# Mutating a minibinder against a Caenorhabditis remanei protein

The target was the F-box associated domain-containing protein from Caenorhabditis remanei.

Target sequence: MDGIVISLGYSNLSDSDLNVFLKHWLAGGCPRLKYFKAGIHSVNILQVLAGLMHNAVYMENSRNYTSPFGYTLTLSDGYDIQRSDGVTATVNYQPPRTFVIAVWPETTHNFN

Starting binder sequence: SKEYYEKKYKEIMKGLSPSEKKVVEEFASQLIKNRGKSIIINIPIPDDVSSRIILRFAELFDLFG

Structure prediction before any mutation:
């Protein structure tokens, strides 16, 4: 499994910069990104997804995500966004202040 | 192709403070050193670094990722 995991400990990332980053990813950028994690004091997920809600689906059920390094995490209460090529990512903000983008394997195109 | 990468890298580095350059250079170094491998990039972000550096990371992903 080939992929890049970014782990920022504490950070001052803004909703606006996260929004631009997600738009970049949706357009096909960051092709090897599989998992992004950052500690952020305050995240307004609807602002992070501003202009993307048409392309976002609320996650109704928890799902287990396996990172490129074999770590398994339970993701809940996030939003799925999908590129035109069918690749899905989950965007999530969970206590205690953890922001996550998890990119699912290409073989996991539909969760419904 | 080599000239293209060097030009794009210089553009990405323009306008960054010394603290921002250090963070962005470390991110680039990890991408370059580990090209073709799975890696975890763990980078602490100092308080004096703008959150916009995430956009520079995105450009570096496109260039070296």
């Amino acid at each position: 499994m080939d992929g890049i995991v970014i782990s920022l400990g504490y950070s001052n990332l803004s909703d606006s910069d996260l929004n631009v980053f997600l738009k970049h990813w949706l357009a096909g950028g960051c092709p090897r990104l599989k998992y992004f994690k950052a500690g952020i004091h305050s995240v307004n997920i609807l602002q992070v997804l501003a202009g993307l809600m048409h392309n976002a689906v609320y996650m109704e059920n928890s799902r287990n995500y396996t990172s490129p390094f074999g770590y398994t995490l339970t993701l809940s209460d996030g939003y799925d966004i999908q590129r035109s090529d069918g690749v899905t990512a989950t965007v999530n903000y969970q206590p205690p202040r953890t922001f996550v983008i998890a990119v699912w394997p290409e073989t996991t195109h539909n969760f419904n | 192709s080599k000239e293209y990468y060097e030009k794009k890298y210089k553009e990405i580095m323009k306008g960054l403070s010394p603290s921002e350059k250090k963070v962005v250079e470390e991110f680039a170094s990890q991408l370059i050193k580990n090209r073709g491998k799975s890696i975890i990039i763990n980078i602490p972000i100092p308080d004096d670094v703008s959150s916009r550096i995430i956009l520079r990371f995105a450009e570096l992903f496109d260039l070296f990722g």

All structures and changes in binding described here were computed, not measured.

## The binder's strand and third helix

With Phe57Leu, predicted binding came out about equal to that of the starting design, which remained the baseline. Phe57, in the binder's third helix, only grazed the target's Leu8, and leucine made no steady contact, so there was probably little to lose.

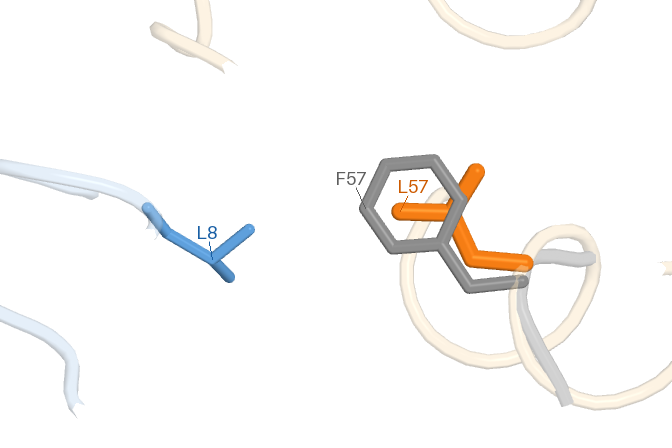
Phe57Leu beside the target's Leu8, with the old side chain gray, the new one orange and the target blue. Throughout, dashed lines are the polar contacts of just the one model drawn; the text follows the consensus of the predictions, so the two can differ.

Introduced into the baseline, Ile39Tyr/Leu55Phe produced a loss in predicted binding. On the binder's strand, Tyr39 kept the backbone hydrogen bonds to target Gly3 and Val5. In the third helix, Phe55 still lay against target Val20 and Phe21 and added Asp17. However, binder residues 52 and 54 lost their contacts with that aspartate, so one or both rings may have disturbed the fit.

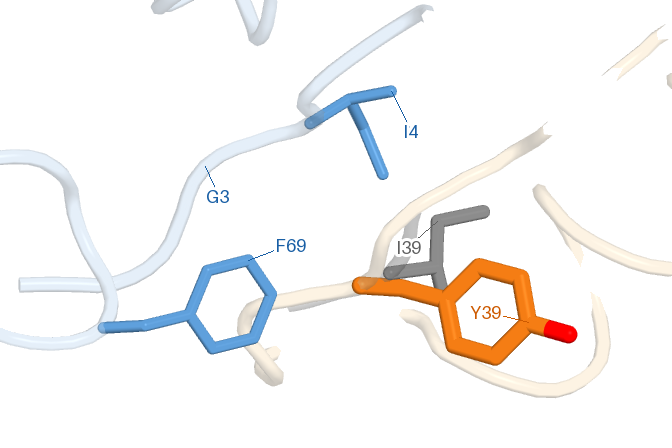
Ile39Tyr with the target's Gly3, Ile4 and Phe69.

Think of Ile39Leu/Ser51Asn as a predicted downgrade. Leu39 preserved the strand pairing, while Asn51, in the third helix, kept serine's hydrogen bond to target Asp17 and added one to the backbone of target Asn12. Binder residues 52 and 54 again let go of Asp17. New hydrogen bonds did not guarantee a better design.

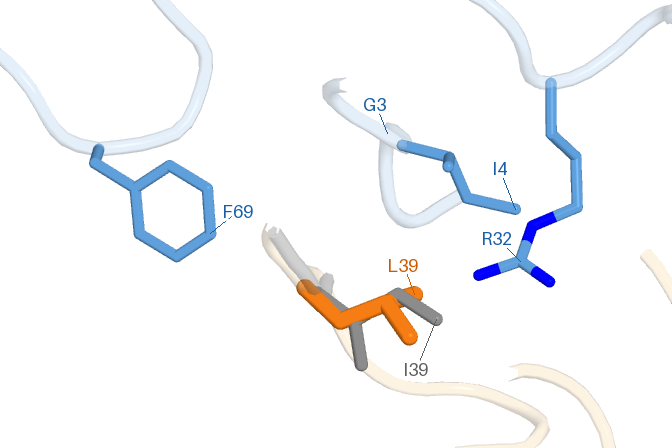
Ile39Leu among the target's Gly3, Ile4, Arg32 and Phe69.

The Ile45Tyr/Ala58Arg variant's modelled affinity was far lower than the baseline's. The binder's loop residue Ile45 had touched target Leu8 and Ser11, and its Ala58 had sat against target Phe21 and His24. Arginine may have been too large for that spot, but the complex could not be modelled reliably enough to tell.

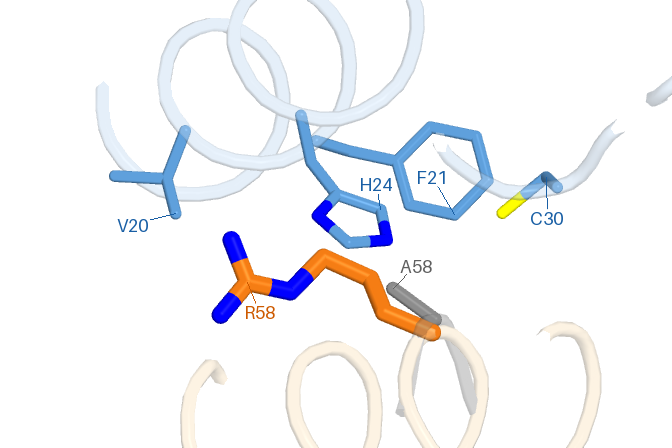
Ala58Arg with the target's Val20, Phe21, His24 and Cys30.

In the prediction, Leu55His rendered the binder stickier toward the target. Leucine had offered only nonpolar contact with target Val20 and Phe21. Histidine kept Val20 and both rested against and hydrogen-bonded to target Asp17, while binder Ser51 gained a bond to the backbone of target Ser14. A compact polar ring plausibly suited this border between a carboxylate and a hydrophobic patch. This design became the baseline.

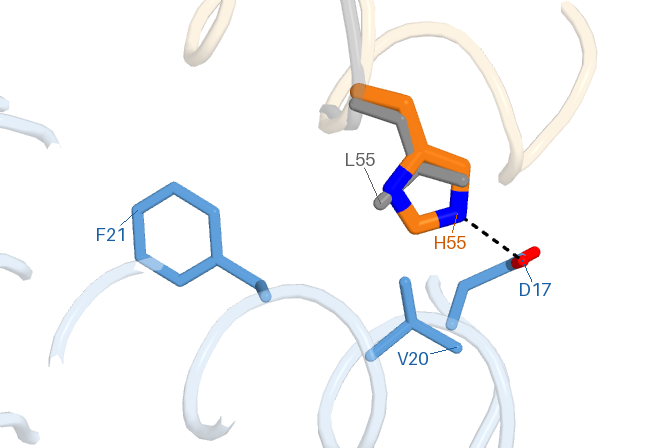
Leu55His with the target's Asp17, Val20 and Phe21.

## The target's hydrophobic patch around Ile4 and Cys30

Bottom line on Asn34Asp/Phe61Arg: much poorer predicted binding, with no trustworthy placement of the binder. Asn34, in the second helix, had only brushed target Arg32, whereas Phe61, in the third, had nestled among target Ile4, Ile6, Cys30 and Leu33. Putting a charge into that greasy patch was the likelier problem, though neither mutation was tried alone.

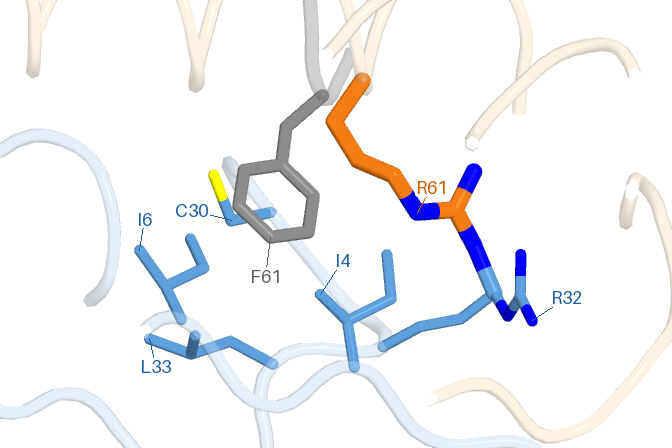
Phe61Arg among the target's Ile4, Ile6, Cys30 and Leu33.

With His55Tyr/Ala58Ile/Phe61Ile, computed binding came out far weaker than the baseline's. Tyr55 still bonded to target Asp17, Ile58 extended to target Cys30, and Ile61 gave up target Ile6 and Leu33. Binder residues 51 and 52 also lost hydrogen bonds. Extra bulk at 55 or 58 may have shifted the helix.

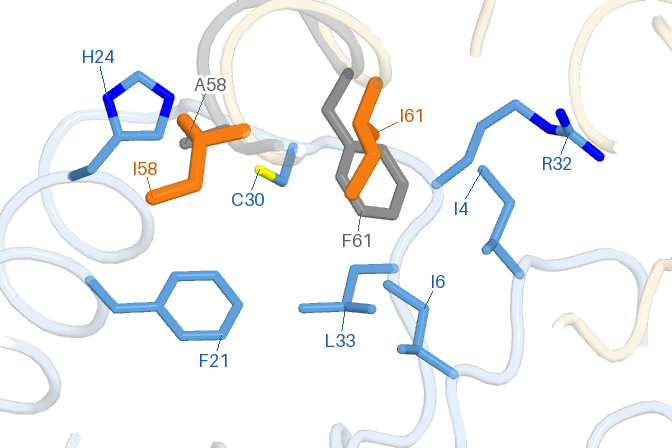
Phe61Ile and Ala58Ile with the target's Ile4, Ile6, Phe21, His24 and Cys30.

Introduced into the baseline, Ile41Val produced a predicted loss in binding. This strand residue kept its backbone bonds to target Val5 and Ser7, but valine, one carbon smaller, no longer reached target Ile4. That suggested the side chain contributed something here beyond the strand pairing.

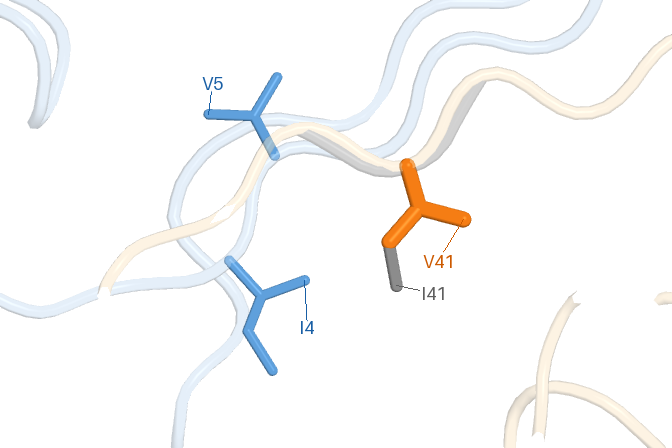
Ile41Val beside the target's Ile4 and Val5.

Think of Ile45Met/Phe61Val as an upgrade to predicted binding. Met45 kept the loop's contacts with target Leu8 and Ser11, while Val61 retained only target Cys30. Elsewhere, binder Ile43 and Phe57 settled onto Leu8, and Ile43 extended the strand pairing to target Gly9. These gains apparently outweighed several losses, including binder Ile41's contact with target Ile4. Their separate effects were unknown, and both mutations entered the baseline.

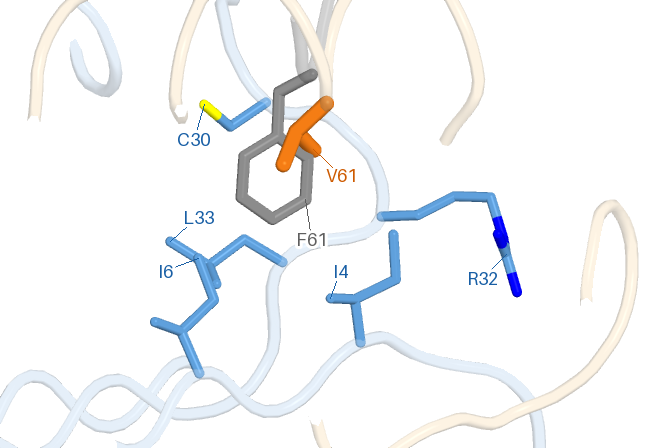
Phe61Val with the target's Ile4, Ile6, Cys30 and Leu33.

## Around the target's Asp17, Arg32 and Leu8

The Arg52Ser variant's predicted affinity seemed about the same as the baseline's, and the mutation was not kept. At this third-helix position, both residues made only glancing contact with target Asp17. Despite its opposite charge, the arginine had apparently not been supplying an important salt bridge.

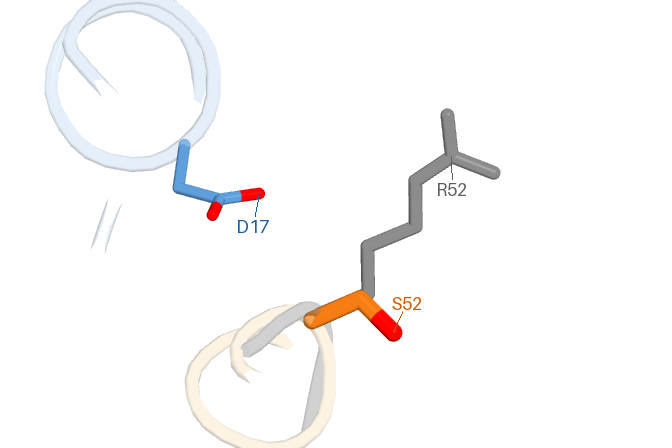
Arg52Ser beside the target's Asp17.

In the model, Ile40Leu/Arg52Ser/Gly65Gln made the binder hold the target more tightly. Leu40, on the strand, touched target Val5 and Phe69 just as isoleucine had. At the C-terminus, where glycine had hardly engaged, Gln65 lay against target Pro31 and Arg32 and bonded to the latter's backbone. The binder's Ser52 backbone and His55 picked up hydrogen bonds to target Asp17, and its Ser51 bonded to target Ser14. Since Arg52Ser alone had been neutral, the gain probably needed at least one of the other mutations. All three were carried forward.

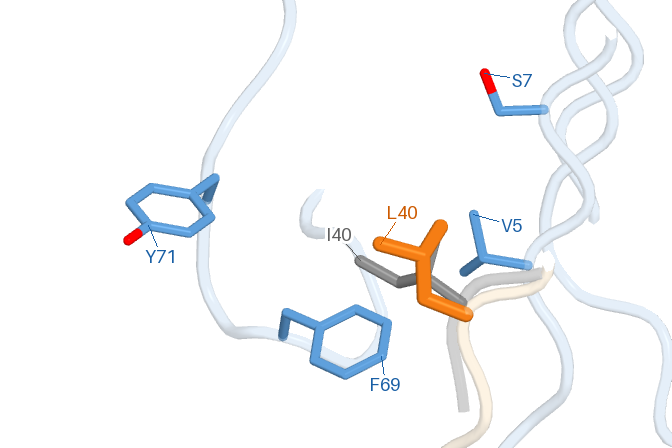
Ile40Leu with the target's Val5, Ser7, Phe69 and Tyr71.

Bottom line on Leu40Ile/Met45Leu/His55Tyr: far poorer computed binding. Position 40 kept its contacts, but Leu45 only skimmed target Leu8, Tyr10 and Ser11, and binder Ile43 lost its hold on target Leu8 and Gly9. Tyr55 kept the bond to target Asp17 but lacked histidine's contact with target Phe21. Both the end of the strand and the helix appeared to loosen.

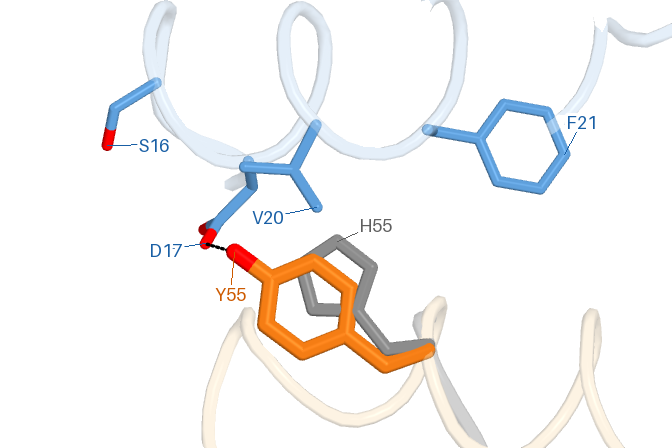
His55Tyr with the target's Ser16, Asp17, Val20 and Phe21.

With Lys37Arg/Met45Ile/Ala58Glu, predicted binding came out much weaker than the baseline's. Loop residue 37 bonded to target Arg32 through its backbone either way, and Ile45 retained methionine's partners. Glu58 brought a carboxylate against target Phe21, His24 and Cys30, and binder Ser51 lost its bonds to target Ser14. Partly burying a charge may have been costly, though this design did not isolate it.

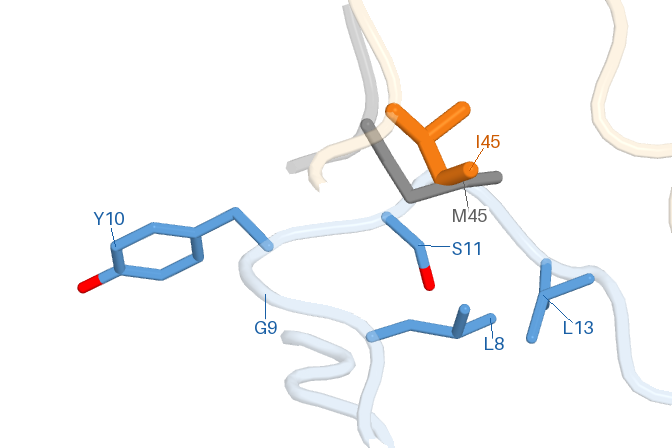
Met45Ile with the target's Leu8, Gly9, Tyr10, Ser11 and Leu13.

## The target's loop from Gly9 to Ser14 and the adjoining strand

Introduced into the baseline, Ser51His/Gln65Trp produced a large loss in modelled binding. His51 bonded to target Asn12 in place of Ser14 and Asp17, and binder Ser52 and His55 lost their bonds to Asp17 too. Trp65 touched target Gly3 and Arg32 but lacked glutamine's hydrogen bond. Polar anchors were thus lost at both sites, and either could have mattered.

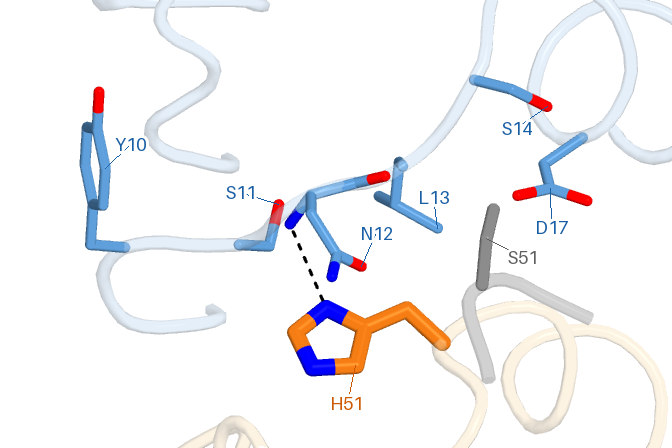
Ser51His with the target's Ser11, Asn12, Leu13, Ser14 and Asp17.

Think of Leu40Phe/Met45Tyr/His55Tyr as a steep downgrade in predicted binding. The three aromatic residues kept most of the earlier contacts, and Phe40 even added target Ser7. Nearby, though, binder Ile43 came off target Leu8 and binder Ser51 off target Ser14, as if the rings fitted only at their neighbors' expense.

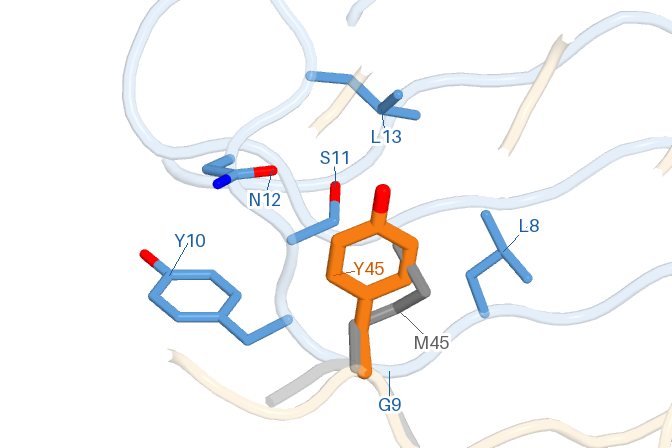
Met45Tyr with the target's stretch from Leu8 to Leu13.

The Ile39Ala/Met45Leu/His55Tyr variant's computed affinity was lower than the baseline's. Ala39 kept the backbone pairing but lost target Ile4, while Leu45 again made little contact and Tyr55 again missed target Phe21. The drop was smaller than with Leu40Ile/Met45Leu/His55Tyr, a difference the contacts did not clearly explain.

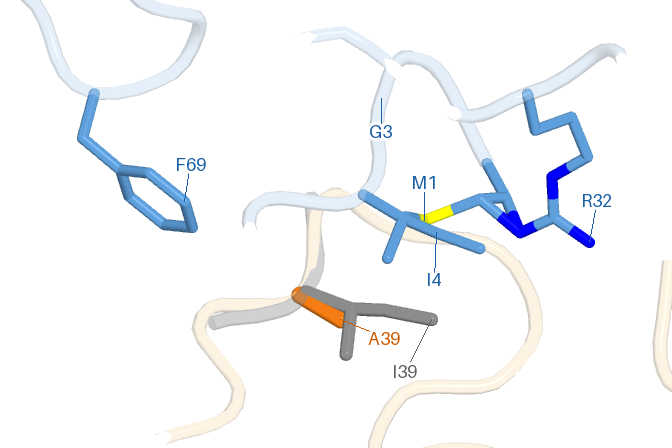
Ile39Ala with the target's Met1, Gly3, Ile4, Arg32 and Phe69.

In the prediction, Ser51Trp rendered the binder far less sticky. Tryptophan lay across target Ser11, Asn12 and Leu13 but made none of serine's hydrogen bonds to target Ser14 and Asp17. Binder Ser52 and His55 also lost their bonds to Asp17. As a single mutation, this was the clearest sign that a small polar residue at 51 supported the surrounding network.

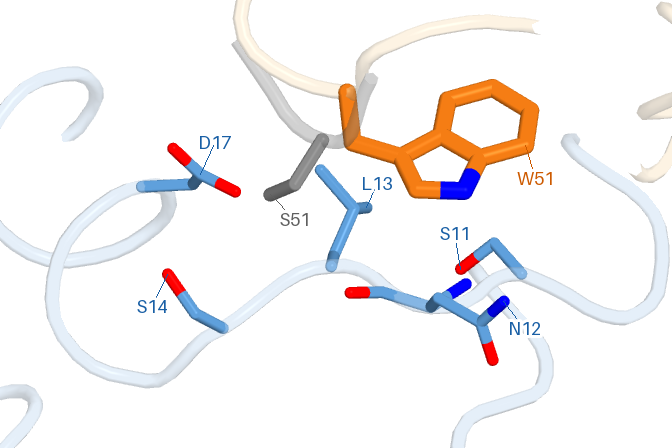
Ser51Trp with the target's Ser11, Asn12, Leu13, Ser14 and Asp17.

Bottom line on Ile41Tyr/Ser52Met/Asp62Glu: much poorer predicted binding, and a complex too uncertain to read new contacts from. Before the change, Ile41 had paired with the target's strand, Ser52 had bonded to target Asp17, and Asp62 had tied the third helix to target His24 and the Cys30 backbone. All three replacements were larger, and any might have upset the fit.

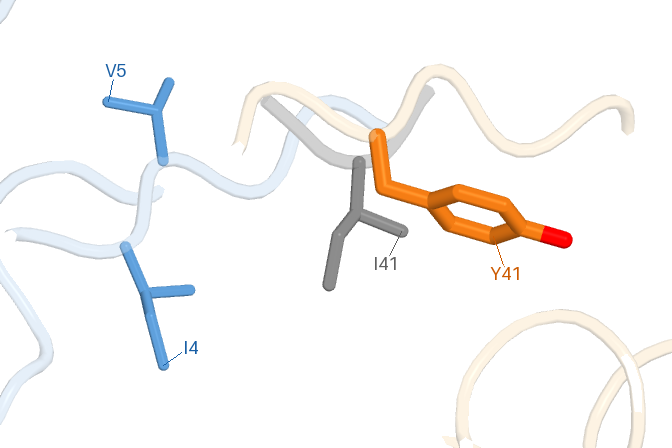
Ile41Tyr beside the target's Ile4 and Val5.

With Leu31Phe/Ser51Tyr/Ile54Ala, modelled binding came out far weaker than the baseline's, again without a dependable structure. Leu31, in the second helix, had scarcely reached target Ile4, but Ile54 had been seated against target Leu13, Asp17, Leu18 and Phe21. Alanine probably left a cavity there, and Tyr51 may have disrupted the hydrogen bonds much as tryptophan had.

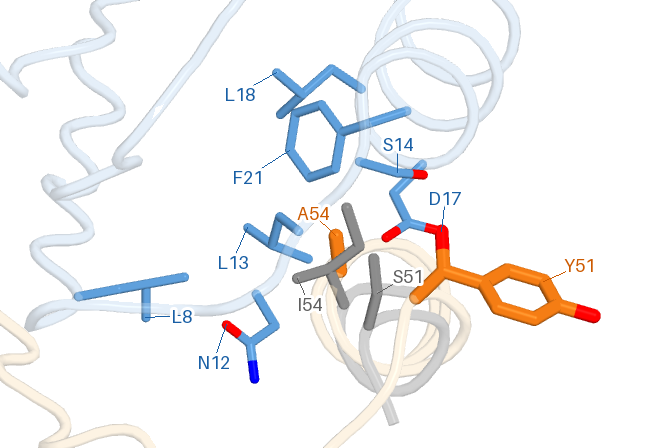
Ile54Ala and Ser51Tyr with the target's Leu13, Ser14, Asp17, Leu18 and Phe21.

## The interface as a whole

The best design was Ile40Leu/Ile45Met/Arg52Ser/Leu55His/Phe61Val/Gly65Gln. It was predicted to bind far better than the starting binder, and its interface was modelled with confidence.

Final binder sequence: SKEYYEKKYKEIMKGLSPSEKKVVEEFASQLIKNRGKSILINIPMPDDVSSSIIHRFAELVDLFQ

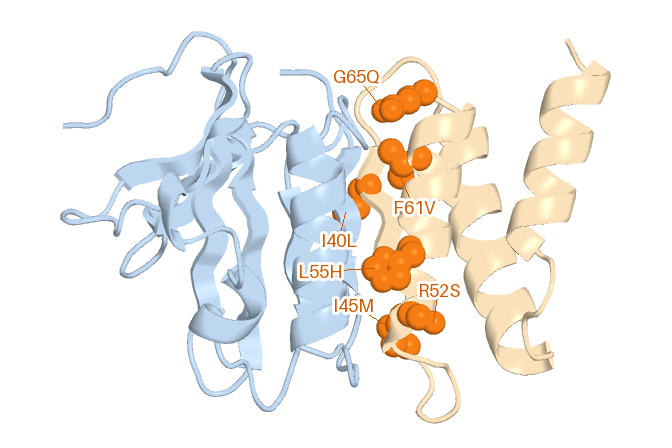
The final complex, with the target pale blue, the binder pale orange and side chains that differ from the start as orange spheres.

The predictions favored a binder strand paired through the backbones of Ile39, Ile41 and Ile43 with the target's Gly3, Val5, Ser7 and Gly9. Aliphatic side chains suited this strand, with isoleucine preferred to valine at 41. Binder Leu40 covered target Val5 and Phe69, while binder Ile43, Met45 and Phe57 gathered around target Leu8.

On the third helix, they favored a small polar Ser51 and a hydrogen-bonding His55 around target Asp17, with hydrophobic Ile54 and small Ala58 against target Phe21. Further along, binder Val61 gave nonpolar contact with target Cys30, and binder Asp62 and Gln65 supplied hydrogen bonds to target His24 and Arg32. Of the retained mutations, only Leu55His was shown to improve the prediction alone.

The clearest thing to avoid was bulk at binder position 51. Designs with larger residues at 58, a charge at 61, alanine at 54 or tyrosine at 55 also fared poorly, though always alongside other mutations. Overall, the predictions favored side chains that fitted their own sites while leaving the strand pairing and the hydrogen bonds around the target's Asp17 intact.